# Tuning a minibinder against an anthranilate synthase domain

The surface this binder covers is an exposed β-strand bordered by helices and loops, where hydrophobic patches lie among charged side chains. It belongs to the target, an anthranilate synthase component I N-terminal domain-containing protein from a Gammaproteobacteria bacterium. All structures and outcomes here are computed, not measured, and real binding may differ.

Target sequence: MSQQRIPISVEILADMETPLSVFKKLGNKPFSYLFESVEGGEKWARYSLIGLPSSTVIKVYKNTIQIYEDGQIVEEVTSQDPLKFIEEYQEDINVKLNDELPAFTGGLVGYLGYDCIRYIEPKLSSSNLPDPLGTPDALFMVSEEVAVFDNLHNKLHLIVLSKSESEKDIARAEERLRDLSDKLNHPLIPENSEEITDPVTEKDFISGFGEKEFKQS

Starting binder, 93 residues: MITLRDALRLALEVDGEAPIAVVLSQPPSIPLEEARERYREALERREGAEVRDFDGESSRGRRAVVVYARTPETATLVIHYDNGSIMFFAKAR

The two are predicted to dock like this:
Amino acid sequence: MSQQRIPISVEILADMETPLSVFKKLGNKPFSYLFESVEGGEKWARYSLIGLPSSTVIKVYKNTIQIYEDGQIVEEVTSQDPLKFIEEYQEDINVKLNDELPAFTGGLVGYLGYDCIRYIEPKLSSSNLPDPLGTPDALFMVSEEVAVFDNLHNKLHLIVLSKSESEKDIARAEERLRDLSDKLNHPLIPENSEEITDPVTEKDFISGFGEKEFKQS
Amino acid sequence: MITLRDALRLALEVDGEAPIAVVLSQPPSIPLEEARERYREALERREGAEVRDFDGESSRGRRAVVVYARTPETATLVIHYDNGSIMFFAKAR
């Protein structure tokens, strides 16, 4: 039985912030992202999405699915249909809908590499292209803490998903949200000295549909 | 009715080996026909867009609408499920 997760949010007037400045203050660590100017609809063109570091990451290598928590594999599954696994995983993230919030309040964010063609057309599964970097066929961050920047109104929604609908988990999410708000209002810029132990680097953040640089340069 | 697999097959019609960026979200649920209209209108405004839409179904049988847009420069695929879940795919050409 999947407990319902509650989006806890605060709205901040962000006249002095940009999507990039928010990303530098709250994200800019492994398994975070900044999507600016999302194509595909007017609703998305208005918003920028800033994903704070995800503790849960899903990596797909052929028929092997690895689930990481805080950089450690906690589950490994063999699947003949990894796309079905991902679709079902998303469906099992039971988030309470809230009409007062932006369209994105958390979920899976990531990419499908070209080699995922093998899951779509098995007969097109060719022999090999060497992958000396060990790049996953697909990678998804389970995004549970998000900043959604409304570029039209210069407003920022900070959103944290509770672990469950219990009063204890909601209170923890509220406390986390206050901590994030405090970090955003702090006048000092944190030292940027990250050492990225996963193959992800600071240049690996995924921008919106107007920026498609996937490989590290 | 098409599946996620069928929808991604449509995305393969785009040239090149660029990765497909994926965003999965859970927005407020709206009626599927309203979602269809909204996504078609938004995507049809794009320069040179060819837009198609389909009835879709998740692996667990959840109803969806699928809207696919192709421009000279991009391909975009939106899948909106009746529980409010959205899959958004984009690829450069």
């Amino acid at each position: 039985m999947s407990q319902q997760r509650i989006p806890i949010s605060v709205e901040i007037l962000a006249d002095m912030e940009t999507p990039l400045s928010v990303f530098k203050k709250l994200g800019n660590k492994p398994f975070s992202y900044l999507f600016e100017s999302v194509e595909g609809g007017e609703k998305w063109a208005r918003y920028s999405l800033i994903g704070l570091p995800s503790s849960t990451v899903i990596k797909v290598y052929k028929n092997t699915i690895q689930i990481y928590e805080d950089g450690q594999i906690v589950e490994e599954v063999t699947s003949q249909d990894p796309l079905k696994f991902i679709e079902e995983y998303q469906e099992d993230i039971n988030v309470k809908l809230n009409d007062e919030l932006p369209a994105f309040t958390g979920g899976l964010v990531g990419y499908l590499g070209y080699d995922c063609i093998r899951y779509i057309e098995p007969k097109l599964s060719s022999s090999n292209l060497p992958d000396p970097l060990g790049t996953p066929d697909a990678l998804f961050m389970v995004s549970e803490e998000v900043a959604v920047f409304d570029n039209l109104h210069n407003k920022l929604h900070l959103i944290v998903l509770s672990k469950s609908e219990s009063e204890k988990d909601i209170a923890r999410a509220e406390e986390r949200l206050r901590d994030l708000s405090d970090k955003l209002n702090h006048p000092l810029i944190p030292e940027n000295s990250e050492e990225i132990t996963d193959p992800v680097t600071e240049k690996d953040f995924i921008s919106g549909f107007g920026e498609k640089e996937f490989k590290q340069s | 009715m098409i599946t996620l697999r069928d929808a991604l097959r449509l995305a393969l019609e785009v040239d090149g080996e660029a990765p497909i960026a994926v965003v999965l979200s859970q927005p407020p649920s709206i009626p599927l026909e309203e979602a269809r209209e909204r996504y078609r209108e938004a995507l049809e405004r794009r320069e040179g867009a060819e837009v198609r839409d389909f009835d879709g179904e998740s692996s667990r049988g959840r109803r969806a609408v699928v809207v696919y847009a192709r421009t000279p420069e991009t391909a975009t695929l939106v899948i909106h499920y009746d529980n409010g879940s959205i899959m958004f795919f984009a690829k450069a050409r």

Each mutant is built on and compared with the baseline, the best design so far.

## 1. V78H

Val78, in the binder's fourth strand, has no steady target contact. With V78H, predicted recognition of the target is about equal to the baseline's. Histidine finds no partner either, which may explain the indifference, although the pose shifts and binder Glu17 leaves target Tyr114. The baseline stays.

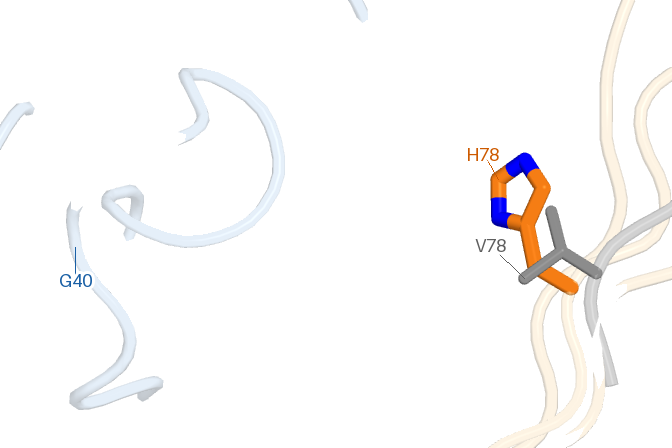
V78H near target Gly40, with the old side chain gray, the new one orange and target residues blue. Dashes in these pictures mark polar contacts in a single prediction; the text follows the consensus of the predictions, so the two can differ.

## 2. P19R, L24V and S25P

The binder's loop residue Pro19 grazes target Leu112, Gly113 and Phe214. In its first strand, Leu24 packs against target Gln90 and Leu108, pairing backbones with the latter, and Ser25 rests on target Phe104.

This mutant shows poorer predicted binding and is dropped. No reliable pose emerges. Proline lacks an amide hydrogen and could distort the strand, but the three effects cannot be separated here.

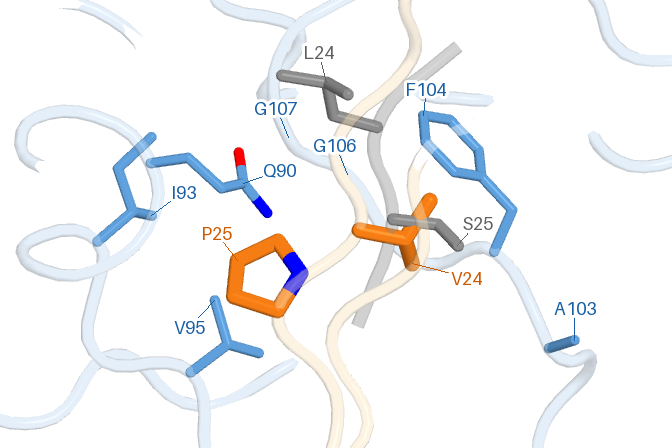
L24V and S25P laid onto the baseline's pose, near target Gln90, Ala103 and Phe104.

## 3. L4F

Leu4, in the binder's first helix, leans on target Glu87. The short version for L4F: likely no change in binding. The ring adds contact with target Leu83, but the pose shifts and binder Leu8 loses target Ile120, so gain and loss may cancel. Leucine stays.

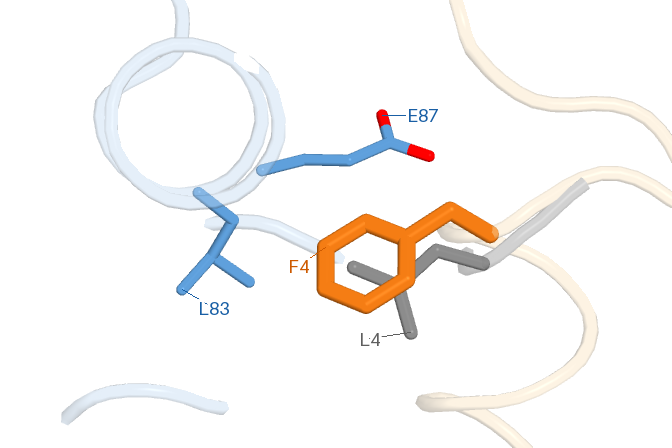
L4F beside target Leu83 and Glu87.

## 4. V22L, S25P and Q26K

Binder Val22 pairs its backbone with target Gly110 and packs against target Tyr111, Leu112 and Phe140. Binder Ser25 touches target Phe104, and Gln26, in the following loop, touches target Val95.

The predicted consequence for complex formation is a loss, so none is kept. In a shifted pose, Lys26 retains its neighbour, but Leu22 and Pro25 only brush the target, and the Gly110 hydrogen bond disappears. Disturbed strand pairing is a plausible cause, though no single replacement can be blamed.

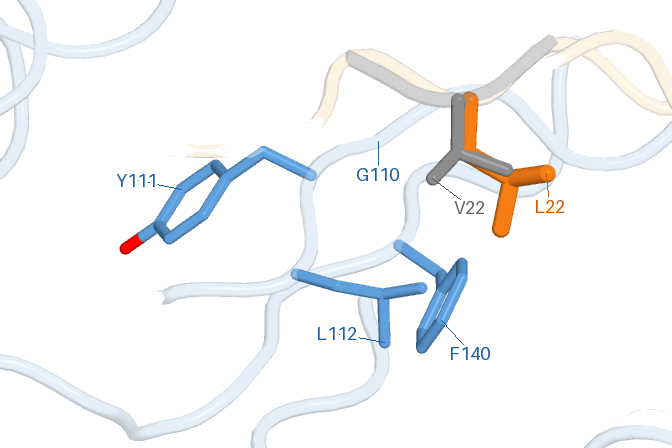
V22L with target Gly110, Tyr111, Leu112 and Phe140.

## 5. P19R

Binder Pro19, at the entrance to the first strand, has only glancing contacts. Introducing P19R alone leaves predicted affinity about the same. Arginine skims target Tyr111 and Leu112, apparently adding little, while the pose shifts and binder Glu17 loses target Tyr114. It is not kept, but the result points to L24V, S25P or the combination as the trouble in mutant 2.

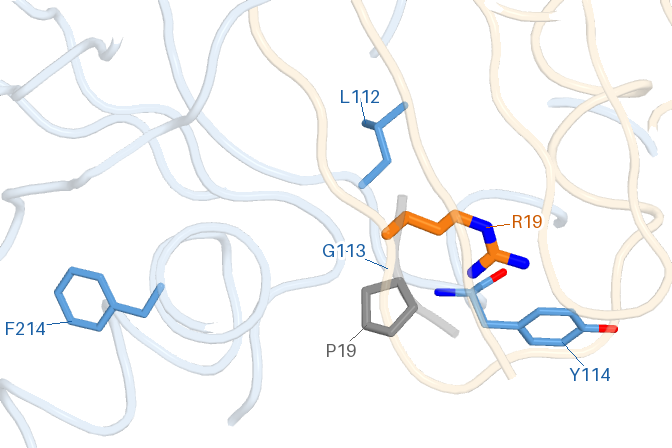
P19R near target Leu112, Gly113, Tyr114 and Phe214.

## 6. L24E

Binder Leu24 lies against target Gln90 and Leu108 within the paired strand. With L24E, predicted recognition is far poorer than the baseline's, and the complex has no dependable pose. Burying a carboxylate against a hydrophobic surface is costly, which probably explains the result. Leucine stays.

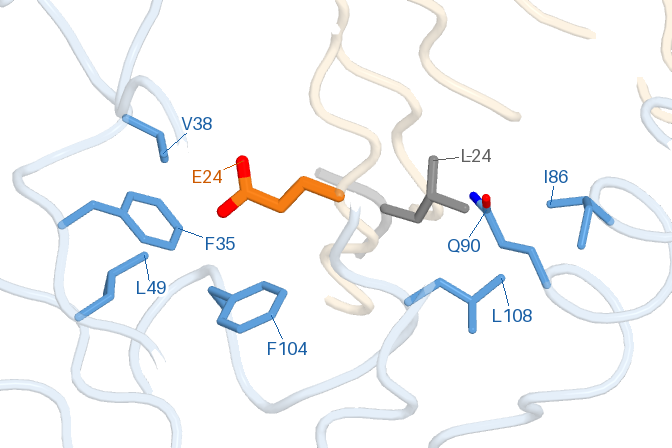
L24E among target Ile86, Gln90, Phe104 and Leu108.

## 7. A21T

Ala21, in the binder's first strand, scarcely reaches target Gly110. The A21T mutant shows better predicted binding and becomes the baseline. The pose adjusts and threonine packs against target Phe205. Its β-branched side chain favors strand geometry and may fill space that alanine leaves empty.

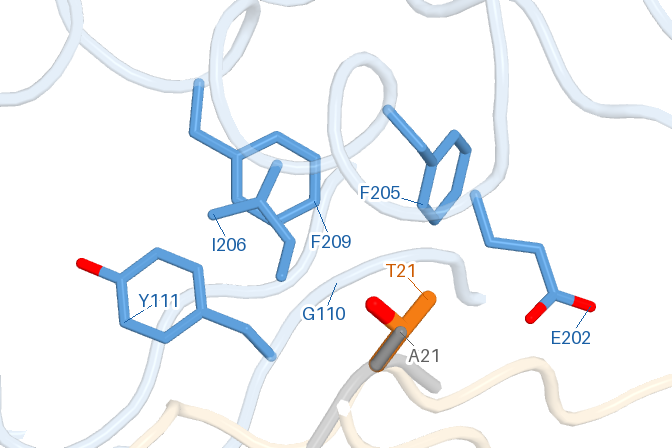
A21T with target Gly110, Tyr111 and Phe205.

## 8. R5D

Arg5, in the binder's first helix, forms a salt bridge with target Asp81, hydrogen-bonds to the backbone of target Tyr119 and packs against target Ile120. In short, R5D likely means worse binding. Aspartate loses these interactions and puts its negative charge near Asp81, suggesting both repulsion and lost packing. It is discarded.

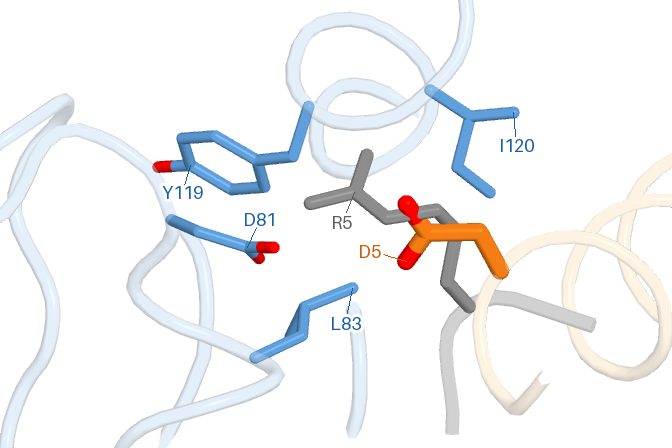
R5D with target Asp81, Leu83, Tyr119 and Ile120.

## 9. E17D, V22L and S25K

The binder's loop residue Glu17 touches target Tyr114. Along its first strand, Val22 engages target Gly110, Leu112 and Phe140, and Ser25 meets target Phe104.

The expected consequence for complex formation is a large loss, and the baseline stands. No trustworthy pose is found. V22L also appears in mutant 4, so leucine may fit this site poorly, but both mutants alter position 25 as well.

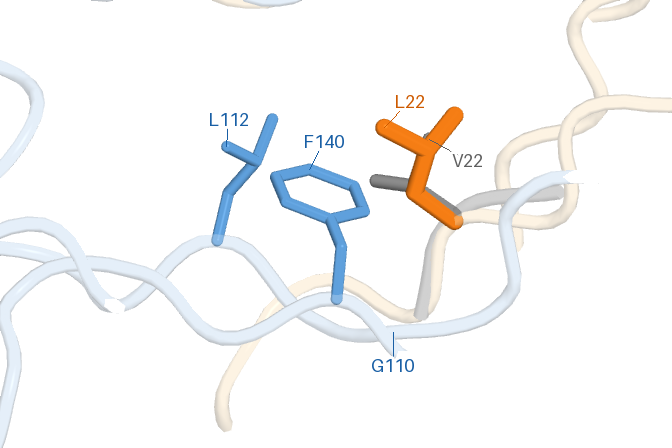
V22L beside target Gly110, Leu112 and Phe140.

## 10. R5Y

Binder Arg5 still bridges to target Asp81 and contacts target Tyr119 and Ile120. Introducing R5Y raises predicted affinity, and it joins A21T in the baseline. In a shifted pose, tyrosine hydrogen-bonds to Asp81 and packs against it and target Leu83, Tyr119 and Ile120. Together with R5D, this suggests that the site rewards a large hydrogen-bond donor and does not need a positive charge.

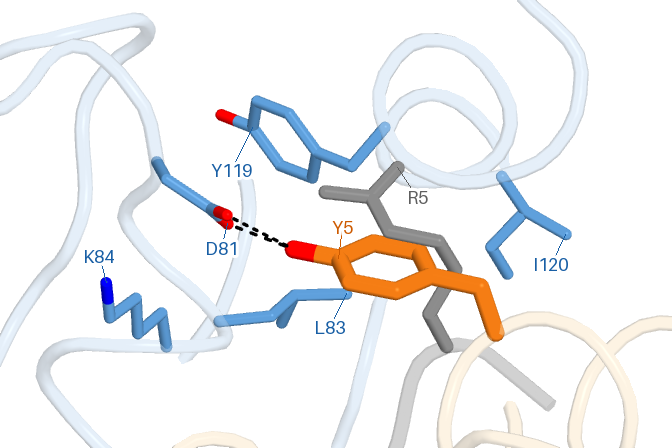
R5Y with target Asp81, Leu83, Tyr119 and Ile120.

## 11. Q26S

The binder's loop residue Gln26 now hydrogen-bonds to the backbone of target Ile93. With Q26S, predicted recognition is poorer than the baseline's. Serine bonds to target Gln90 instead, and binder Arg62 gains contact with target Glu91. The shorter side chain probably cannot reach Ile93, and the new contacts seem not to compensate. Glutamine stays.

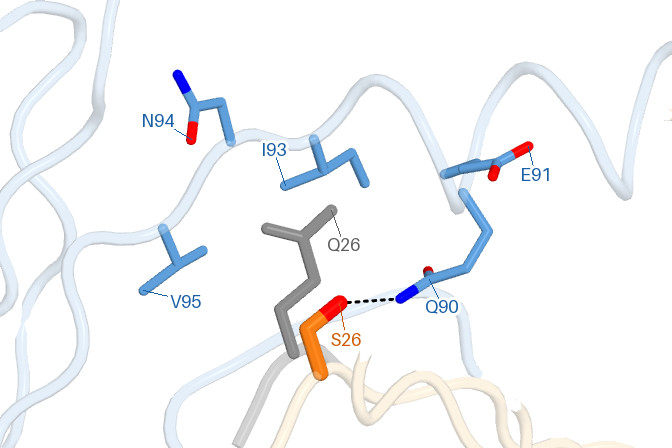
Q26S near target Gln90, Glu91 and Ile93.

## 12. P19E

In this baseline, binder Pro19 packs against target Tyr111. The P19E mutant shows much poorer predicted binding and is dropped. Its placement on the target is uncertain. Since arginine was tolerated on an earlier baseline, negative charge may matter more than losing proline, though the Tyr111 contact may also have grown in importance.

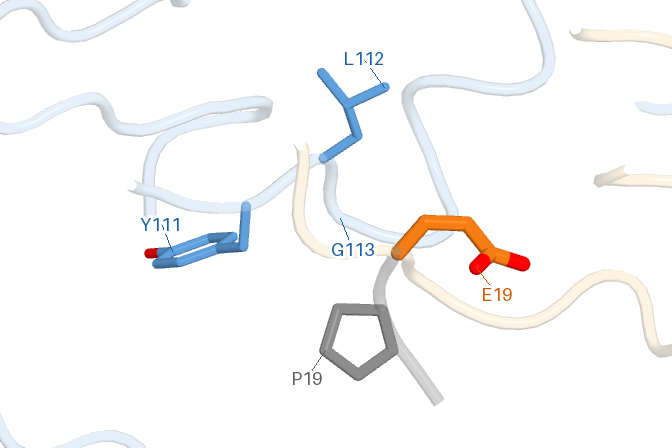
P19E laid onto the baseline's pose, near target Tyr111, Leu112 and Gly113.

## 13. Y39F

Tyr39, in the binder's second helix, makes no lasting target contact. The short version for Y39F: likely much worse binding. The pose shifts, and phenylalanine has no steady partner either. The contacts do not explain why removing a hydroxyl costs so much. Tyrosine stays.

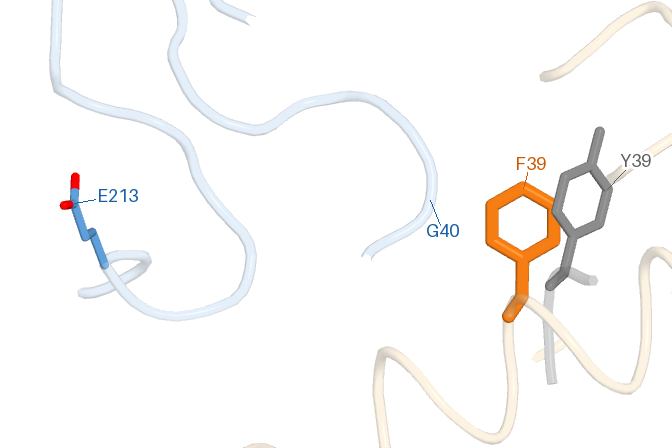
Y39F near target Gly40 and Glu213.

## 14. L8K

Leu8, in the binder's first helix, packs against target Leu112 and Ile120. For complex formation, L8K brings a large predicted loss, and no convincing pose remains. Lysine would probably force a charge between these hydrophobic side chains. The replacement is dropped.

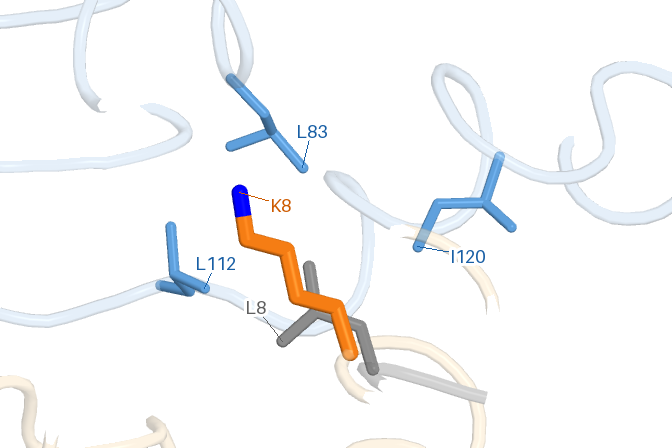
L8K among target Leu83, Leu112 and Ile120.

## 15. S59D, T74R and F88Y

The binder's loop residue Ser59 touches target Lys84 and hydrogen-bonds to target Glu87. Thr74, in its fourth strand, has no steady partner, and Phe88, in its fifth, rests on target Phe209.

Introducing all three raises predicted affinity, and they are kept. Asp59 forms a salt bridge with target Lys84, as Arg74 does with target Glu202 and Asp204. Tyr88 hydrogen-bonds to Glu202 and the backbone of Asp204, and packs against both and target Phe205 and Ile206.

The pose shifts, bringing binder Val23 onto Phe205 and binder Tyr39 onto Ile206, while a few contacts go, including the salt bridge from binder Arg9 to target Glu121. Matching charges and added hydrogen bonds plausibly explain the gain, but no replacement can be credited alone.

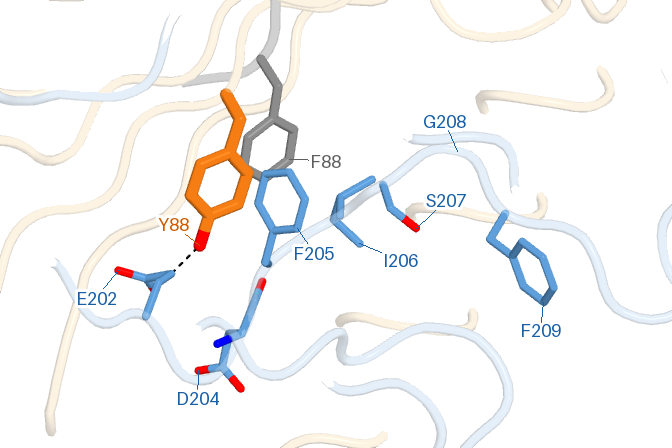
F88Y with target Glu202, Asp204, Phe205, Ile206 and Phe209.

## The final design

The best design carries R5Y, A21T, S59D, T74R and F88Y. It is predicted to bind far better than the start, with a confidently modelled interface.

Final binder: MITLYDALRLALEVDGEAPITVVLSQPPSIPLEEARERYREALERREGAEVRDFDGESDRGRRAVVVYARTPERATLVIHYDNGSIMYFAKAR

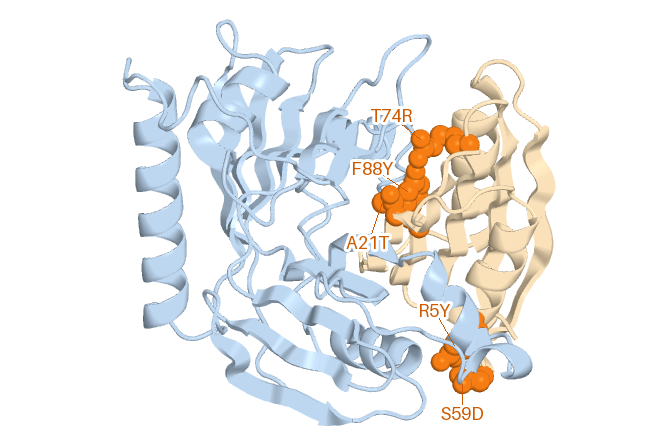
The final complex, with the target pale blue, the binder pale orange and the changed side chains as orange spheres.

## What this target wants

The predictions favor a binder strand whose positions 20, 22 and 24 pair backbones with target Leu112, Gly110 and Leu108, with hydrophobic Val22, Val23 and Leu24 along it. Threonine is preferred to alanine at binder position 21, although its Phe205 contact is not evident in the final complex.

In the binder's first helix, they favor leucine at 8 and tyrosine at 5, which covers the hydrophobic patch while bonding to target Asp81. At the rim, they favor, as a set, an acid at binder position 59 facing target Lys84, with arginine at 74 and tyrosine at 88 facing target Glu202 and Asp204. Binder Gln26 and Tyr39 are best retained.

They disfavor acids at binder positions 5, 19 and 24, and lysine at 8. V22L and changes at position 25 also warrant caution, though they were tested only in combinations.